# Reading an antibody interface with a bacterial helix-turn-helix protein

The starting design is an antibody Fv set against the helices and loops of a bacterial HTH cro/C1-type domain-containing protein. All structures here are modeled, so every effect on binding is a prediction and none is a measurement.

Target sequence: MQEIEQKYLYNISKNIKKFRENKEFSQEFLAEQVECSREFINRVENRKEDVSLKMLLKIAYFLEIQPQKFFDNVV

Starting design: VH: QVQLVQSGAEVKKPGASVKVSCKASGYDFTDYNLHWVRQAPGQGLEWMGYIYAGRDYTEYNQKFKDRVTMTRDTSTSTVYMELSSLRSEDTAVYYCARLQSASGEDAYWGQGTLVTVSS VL: DVVMTQSPLSLPVTLGQPASISCRSSQSVVNDDGDILLHWFQQRPGQSPRRLIYKASNRDSGVPDRFSGSGSGTDFTLKISRVEAEDVGVYYCSQNVNGKATFGGGTKVEIK

Structure prediction before any mutation:
């Protein structure tokens, strides 16, 4: 159970960074769009903070991706 | 496998326009930027701009902003770069490229399209 | 705009010897996530460019381990530990820290 949780939390964190980079967004710019702090984005991207489903959907909206892509395996 | 295939060489007169295409395959087209980079004969690489394929959003090098238009067609996974008011200085090879820097993803370049502007 | 300055412009090298290429940026290329948005490209004669190194020190797939990148802030180096005949070409650094890319002027590596 914890293995599945660790896998998908890792995928979410890395995919947020990936798709933010794909848009050429800084952490600050993404944070401004979703109305949170840059520090929150940084902690989420480094697995030091959990992201709520609602926040994940906001991030997907501003990155213009389908939310399920956050769960895809990363290299 | 990711591929970027560009349209063929063009010969144009000064004052004309050229539209170069770049057809992408092997990845989720709408998830990435595609960049345009040109190289005049014997010269270095010059970044022209990018288009985000998921939305018709562009960033242009200021040098070209009044003459360049980038568009995309998501149904054919193709981006286009149109350069207007051509001058002899615009003679170059024009490349499209996916320059992703996220961990584990490689960069990919099209084969280049020679555009020759001569009277 | 961030100006990228490469040196040397021309680098003749003996086969099997090391080569070192310098790139300096006019301002920091470190993003607010801590990533160094400095990349290295190789263009062999008659070919499209190919990325060798991304984010200062990471090799793209298929890039031989004789290529390495290092540096920080504004001062960066690409090293080839033992130059081979296939390494002939022009090398470019680039940055994209503000969403707009710029390239260095290039360094031509040739066998002497």

Numbering runs sequentially along each chain, with no antibody numbering scheme, and binder residues are marked VH or VL.

VH CDR-H1 lies against target N22 and pairs its acidic residues with target K69. CDR-H2 meets target K23, E24 and E64, while CDR-H3 reaches target K18, E21 and N22. In VL, the acidic CDR-L1 loop runs from target K17 and R20 to S26, Q27, E28 and R38. Each mutant is compared with the parent sequence, meaning the best design up to that point.

## 1. VL position 33

What happens when VL changes from D to I at position 33?

Predicted affinity falls sharply, and the parent sequence stays. VL D33 forms a salt bridge with target R20 and rests against Q27, although the target's acidic E21 and E45 are also close. The mutant cannot be placed reliably on the target. Isoleucine removes the like-charge pairing along with the salt bridge, so the result suggests that the attraction is worth more than the repulsion costs.

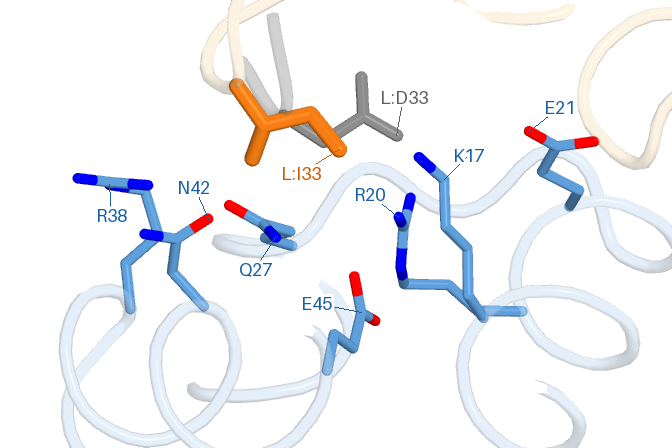
D to I at VL position 33, overlaid on the parent's pose near target R20, E21, Q27 and E45, with the old side chain gray, the new one orange and target residues blue. Only one of the repeated predictions is pictured each time, with dashes for its possible hydrogen bonds; the text counts only contacts that most of the models share.

## 2. VH positions 32 and 55

How does VH fare with Y to W at position 32 and R to D at position 55?

Predicted affinity is far lower, so neither mutation is kept. In the parent sequence, VH Y32 lies against target N22, and VH R55 makes a salt bridge with target E64. The mutant has no dependable binding pose. Aspartate would face E64 with a like charge, and tryptophan may be too bulky beside N22, but this pair cannot show which matters more.

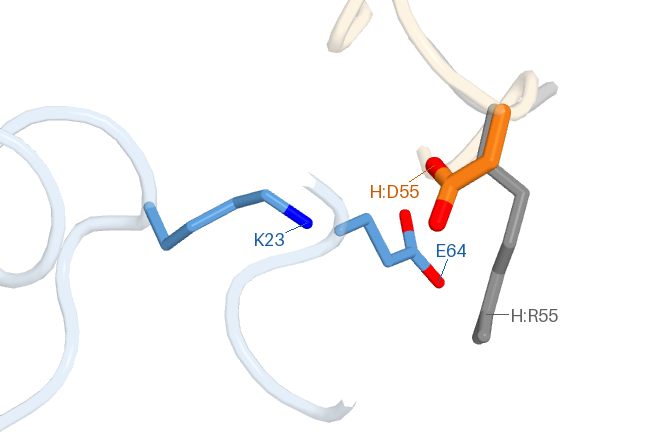
R to D at VH position 55, overlaid on the parent's pose beside target K23 and E64.

## 3. VL position 32

What follows from D to S at position 32 of VL?

There is a large fall in predicted affinity, and the mutation is dropped. VL D32 nestles against target S26, Q27 and R38. Its side chain hydrogen-bonds to the backbone of Q27 and E28, and its own backbone bonds to R38. With serine, the placement of the Fv becomes uncertain. A short, neutral hydroxyl probably cannot replace a carboxylate that accepts hydrogen bonds from neighboring backbone NH groups.

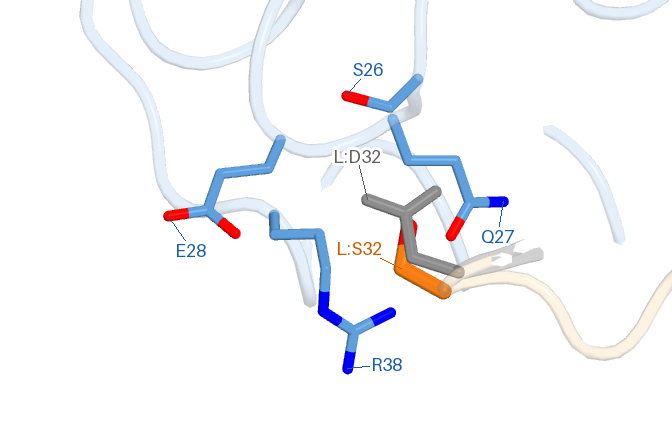
D to S at VL position 32, with target S26, Q27, E28 and R38.

## 4. VH position 104

What does G to I at position 104 of VH do?

Predicted affinity is essentially unchanged, and the parent sequence stands. VH G104, in CDR-H3, has no lasting contact with the target. Isoleucine reaches V75 at the target's C terminus, but the backbone hydrogen bond from VH A102 to target E21 disappears. The new hydrophobic contact and the lost bond may roughly cancel.

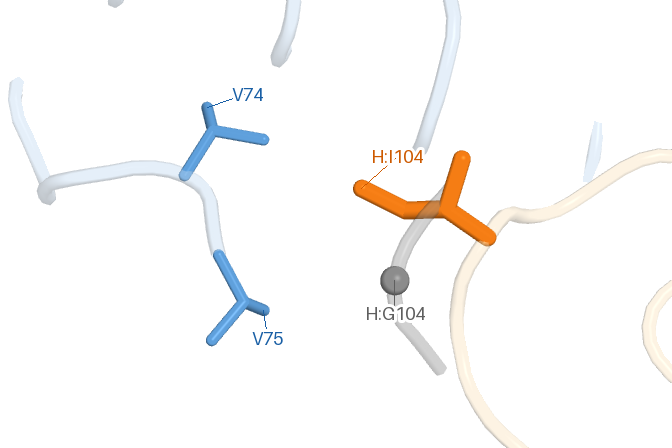
G to I at VH position 104, with target V74 and V75.

## 5. VH position 57

How does the design respond to Y to R at position 57 of VH?

Predicted affinity rises, and this mutant becomes the parent sequence. VH Y57, in CDR-H2, makes no consistent contact, whereas arginine just grazes target K23 and F25. So light a touch does not clearly explain the gain. A long, positive side chain may suit the neighborhood of target E24 and E64, though it forms no salt bridge with either.

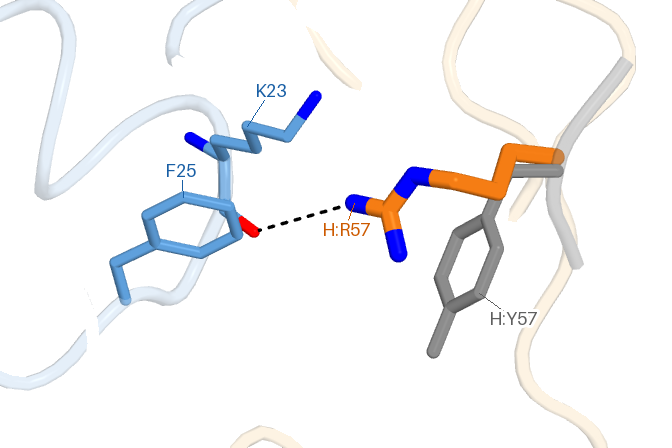
Y to R at VH position 57, with target K23 and F25.

## 6. VH position 31

What is the effect of D to P at position 31 of VH?

The mutant has lower predicted affinity and is set aside. VH D31 touches target F19 and K69, forms a salt bridge with K69 and bonds to N22 through its backbone. Proline retains only the F19 contact. Elsewhere, VH N33 gains a hydrogen bond to target E24 and VH R57 settles against F25. These additions apparently do not repay the loss of the charge pair and backbone bond.

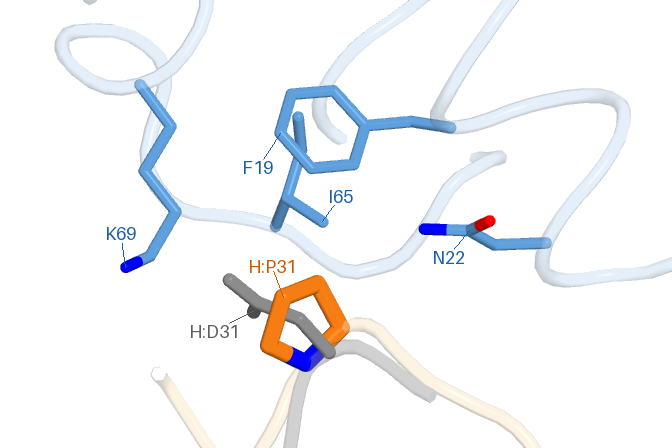
D to P at VH position 31, with target F19, N22, I65 and K69.

## 7. VH position 57 and VL position 55

What comes of pairing R to H at position 57 of VH with K to R at position 55 of VL?

Predicted affinity falls steeply, and both mutations are discarded. VH R57 brushes target K23 and F25, while VL K55 forms a salt bridge with target E21 close to the positive K17. No trustworthy pose emerges for the mutant. Histidine gives up reach and most of the charge, and arginine may fit poorly between K17 and E21. Either or both could be responsible.

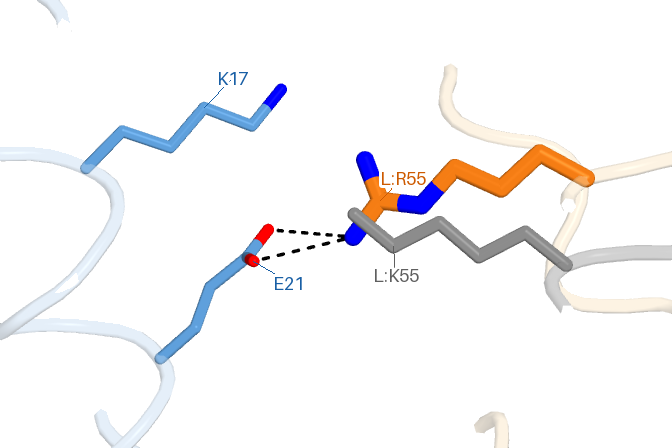
K to R at VL position 55, with target K17 and E21.

## 8. VH position 32

Where does Y to K at position 32 of VH lead?

It leads to much lower predicted affinity, leaving the parent sequence in place. VH Y32 sets its ring against target N22, and the lysine mutant lacks a reliable pose. Lysine offers no flat surface and would bring a positive charge near target K18. The earlier tryptophan mutant also fared badly, which fits a preference for tyrosine, although it carried a second mutation.

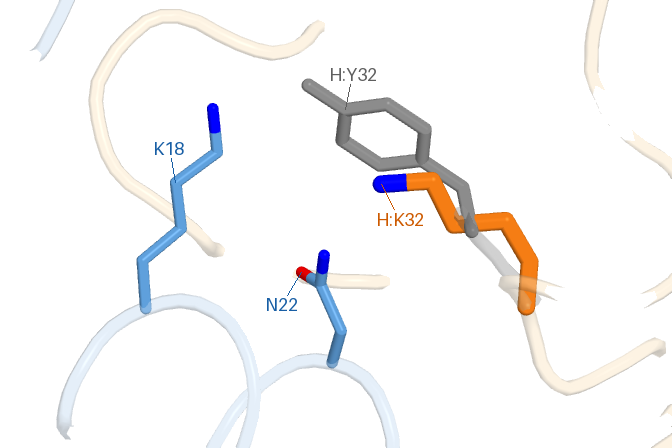
Y to K at VH position 32, with target K18 and N22.

## 9. VH position 100

How does Q to S at position 100 of VH affect the design?

Predicted affinity is higher, and the mutation is carried forward. VH Q100 hydrogen-bonds to target N22 in the starting design, but in the current parent sequence it only skims E21, N22 and E24. Serine makes a hydrogen bond to N22, perhaps because its short side chain fits the gap more easily.

The change also reaches CDR-H2. VH R55 gains hydrogen bonds to the backbone of target Y61 and, through its own backbone, to E64, while VH D31 no longer lies snugly against K69. Part of the benefit may come from this resettling.

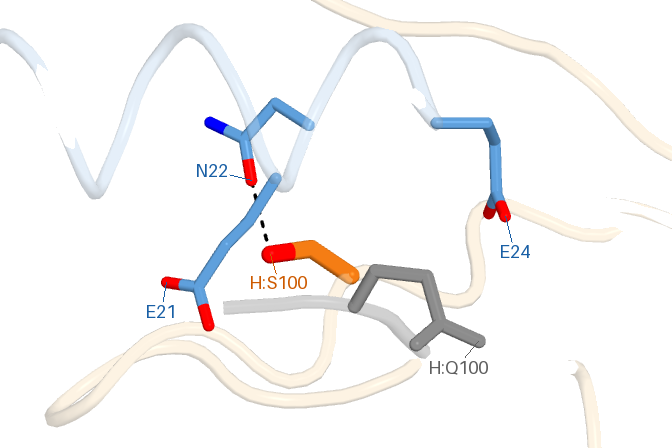
Q to S at VH position 100, with target E21, N22 and E24.

## 10. VL position 56

What happens with A to V at position 56 of VL?

Predicted affinity rises, making this mutant the parent sequence. Neither residue at this CDR-L2 position holds a contact with the target, and VH R55 loses its hydrogen bond to the backbone of target Y61. The contacts do not explain the improvement. Valine might steady the loop carrying VL K55, but that is conjecture.

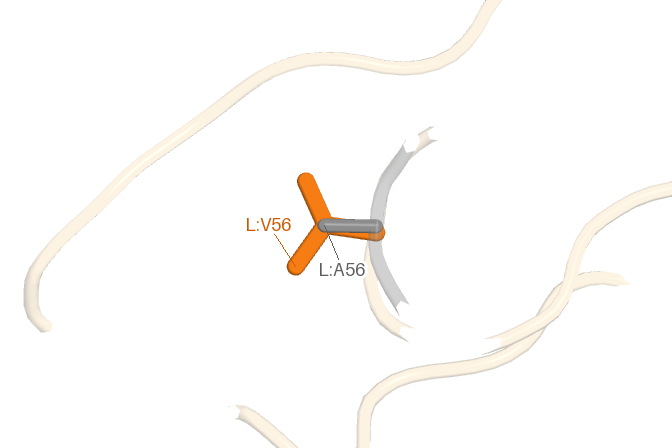
A to V at VL position 56, with no target residue near enough to be drawn.

## 11. VL position 31

What results from N to E at position 31 of VL?

Predicted affinity stays about level, and the mutation is not adopted. VL N31 has only glancing contact with target R20 and S26, and glutamate just brushes S26. It forms no salt bridge with R20, so the extra charge seems to find no useful partner.

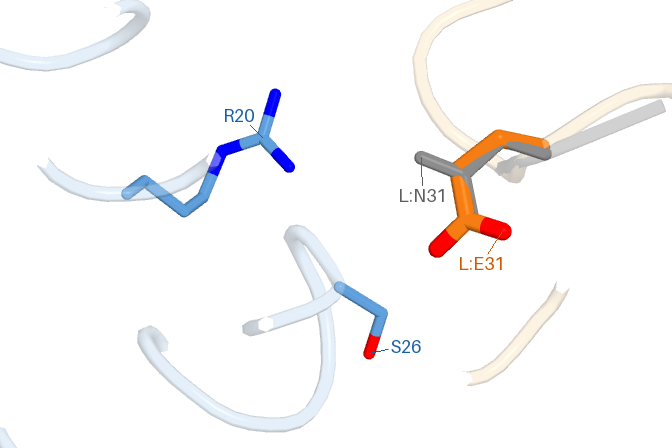
N to E at VL position 31, with target R20 and S26.

## 12. VL position 32

How does D to T at position 32 of VL turn out?

Predicted affinity is far below that of the parent sequence, which is retained. VL D32 engages the backbone of target Q27 and E28 and sits against S26 and R38. As with serine, no convincing pose is found. Threonine's branched, neutral side chain appears to be another poor substitute for the carboxylate.

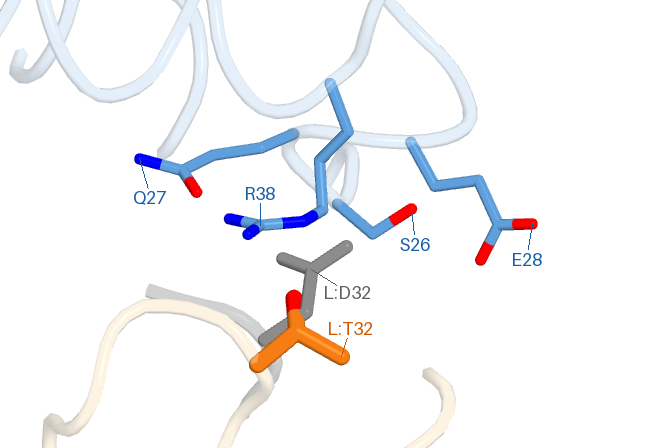
D to T at VL position 32, with target S26, Q27, E28 and R38.

## 13. VL position 32

And what about D to E at position 32 of VL?

Predicted affinity again falls a long way, so aspartate stays. Glutamate still hydrogen-bonds to the backbone of target Q27 and E28 and touches R38. However, the close fit against S26 and Q27 and the backbone bond to R38 are gone, as is a hydrogen bond from VL N96 to target E24. The extra methylene probably displaces the loop. Together with serine and threonine, this suggests that the site needs both aspartate's charge and its length.

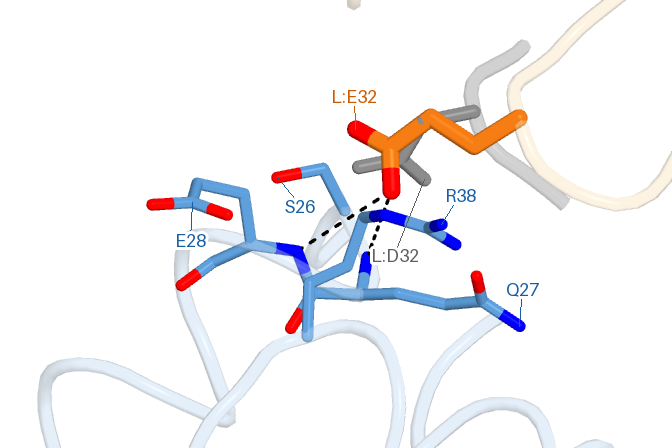
D to E at VL position 32, with target S26, Q27, E28 and R38.

## 14. VH position 105 and VL position 35

What is the outcome of E to D at position 105 of VH together with D to E at position 35 of VL?

The pair gives lower predicted affinity and is not kept. VH D105 preserves the salt bridge with target K18 and adds a hydrogen bond to N22, but no longer lies along K18. VL E35 preserves the salt bridge with target K17 and fits more closely against it, while remaining near the like-charged E21. VH A102 also loses its close contact with target E21. Poorer packing of CDR-H3 may be the cost, though the two mutations cannot be judged separately.

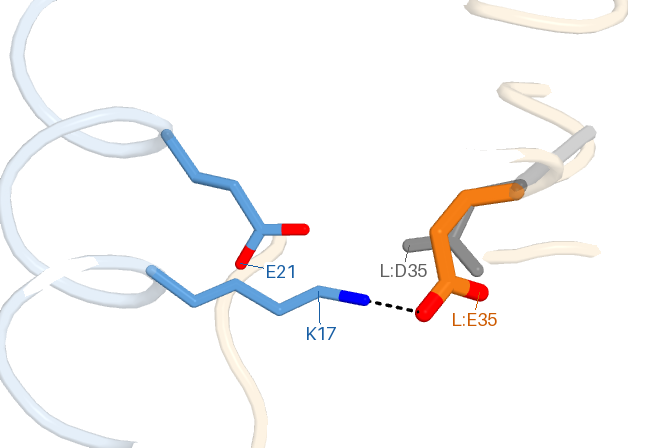
D to E at VL position 35, with target K17 and E21.

## 15. VH positions 52 and 56

How does VH respond to Y to S at position 52 combined with D to G at position 56?

Predicted affinity rises, and both mutations are kept. VH Y52 rests against target K23 and F25, whereas serine hydrogen-bonds to E64. VH position 56 has no stable target contact before or after. VH R55 and R57 gain hydrogen bonds to the backbone of target Y61 and K23, respectively, and VH S100 fits more closely against N22. A smaller side chain and a flexible glycine may let CDR-H2 settle closer, but neither mutation can be credited alone.

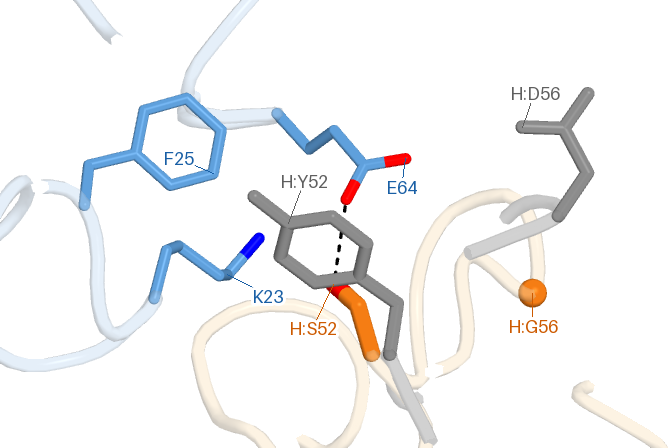
Y to S at VH position 52 and D to G at VH position 56, with target K23, F25 and E64.

## The resulting design

The best design is this last mutant. Its predicted affinity is far higher than that of the starting design, and its interface is modeled with confidence. It carries S52, G56, R57 and S100 in VH and V56 in VL.

Final sequence: VH: QVQLVQSGAEVKKPGASVKVSCKASGYDFTDYNLHWVRQAPGQGLEWMGYISAGRGRTEYNQKFKDRVTMTRDTSTSTVYMELSSLRSEDTAVYYCARLSSASGEDAYWGQGTLVTVSS VL: DVVMTQSPLSLPVTLGQPASISCRSSQSVVNDDGDILLHWFQQRPGQSPRRLIYKVSNRDSGVPDRFSGSGSGTDFTLKISRVEAEDVGVYYCSQNVNGKATFGGGTKVEIK

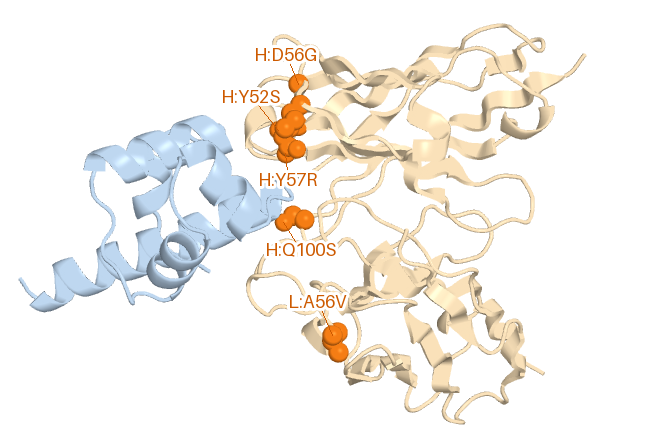
The whole final complex, with the target pale blue, the binder pale orange and the side chains that differ from the start as orange spheres.

## What this target wants

The predictions favor an acidic CDR-L1 with precise geometry. VL position 32 needs aspartate against the backbone of target Q27 and E28, and VL D33 supplies a charge partner for target R20 and, in the final model, K17. They also favor keeping VH Y32 against target N22 and VH D31 paired with target K69.

The modeled salt bridges from VH R55 to target E64, VH E105 to K18, VL D35 to K17 and VL K55 to E21 look worth preserving, although these binder positions are only ever changed in pairs.

Predicted gains come with a small hydrogen-bonding side chain at VH position 100, arginine at VH position 57, and serine with glycine at VH positions 52 and 56. VL V56 also helps, for unclear reasons. The predictions argue against stripping charge from the aspartates at VL positions 32 and 33 or VH position 31, putting lysine at VH position 32, or assuming that a swap is harmless because it conserves charge.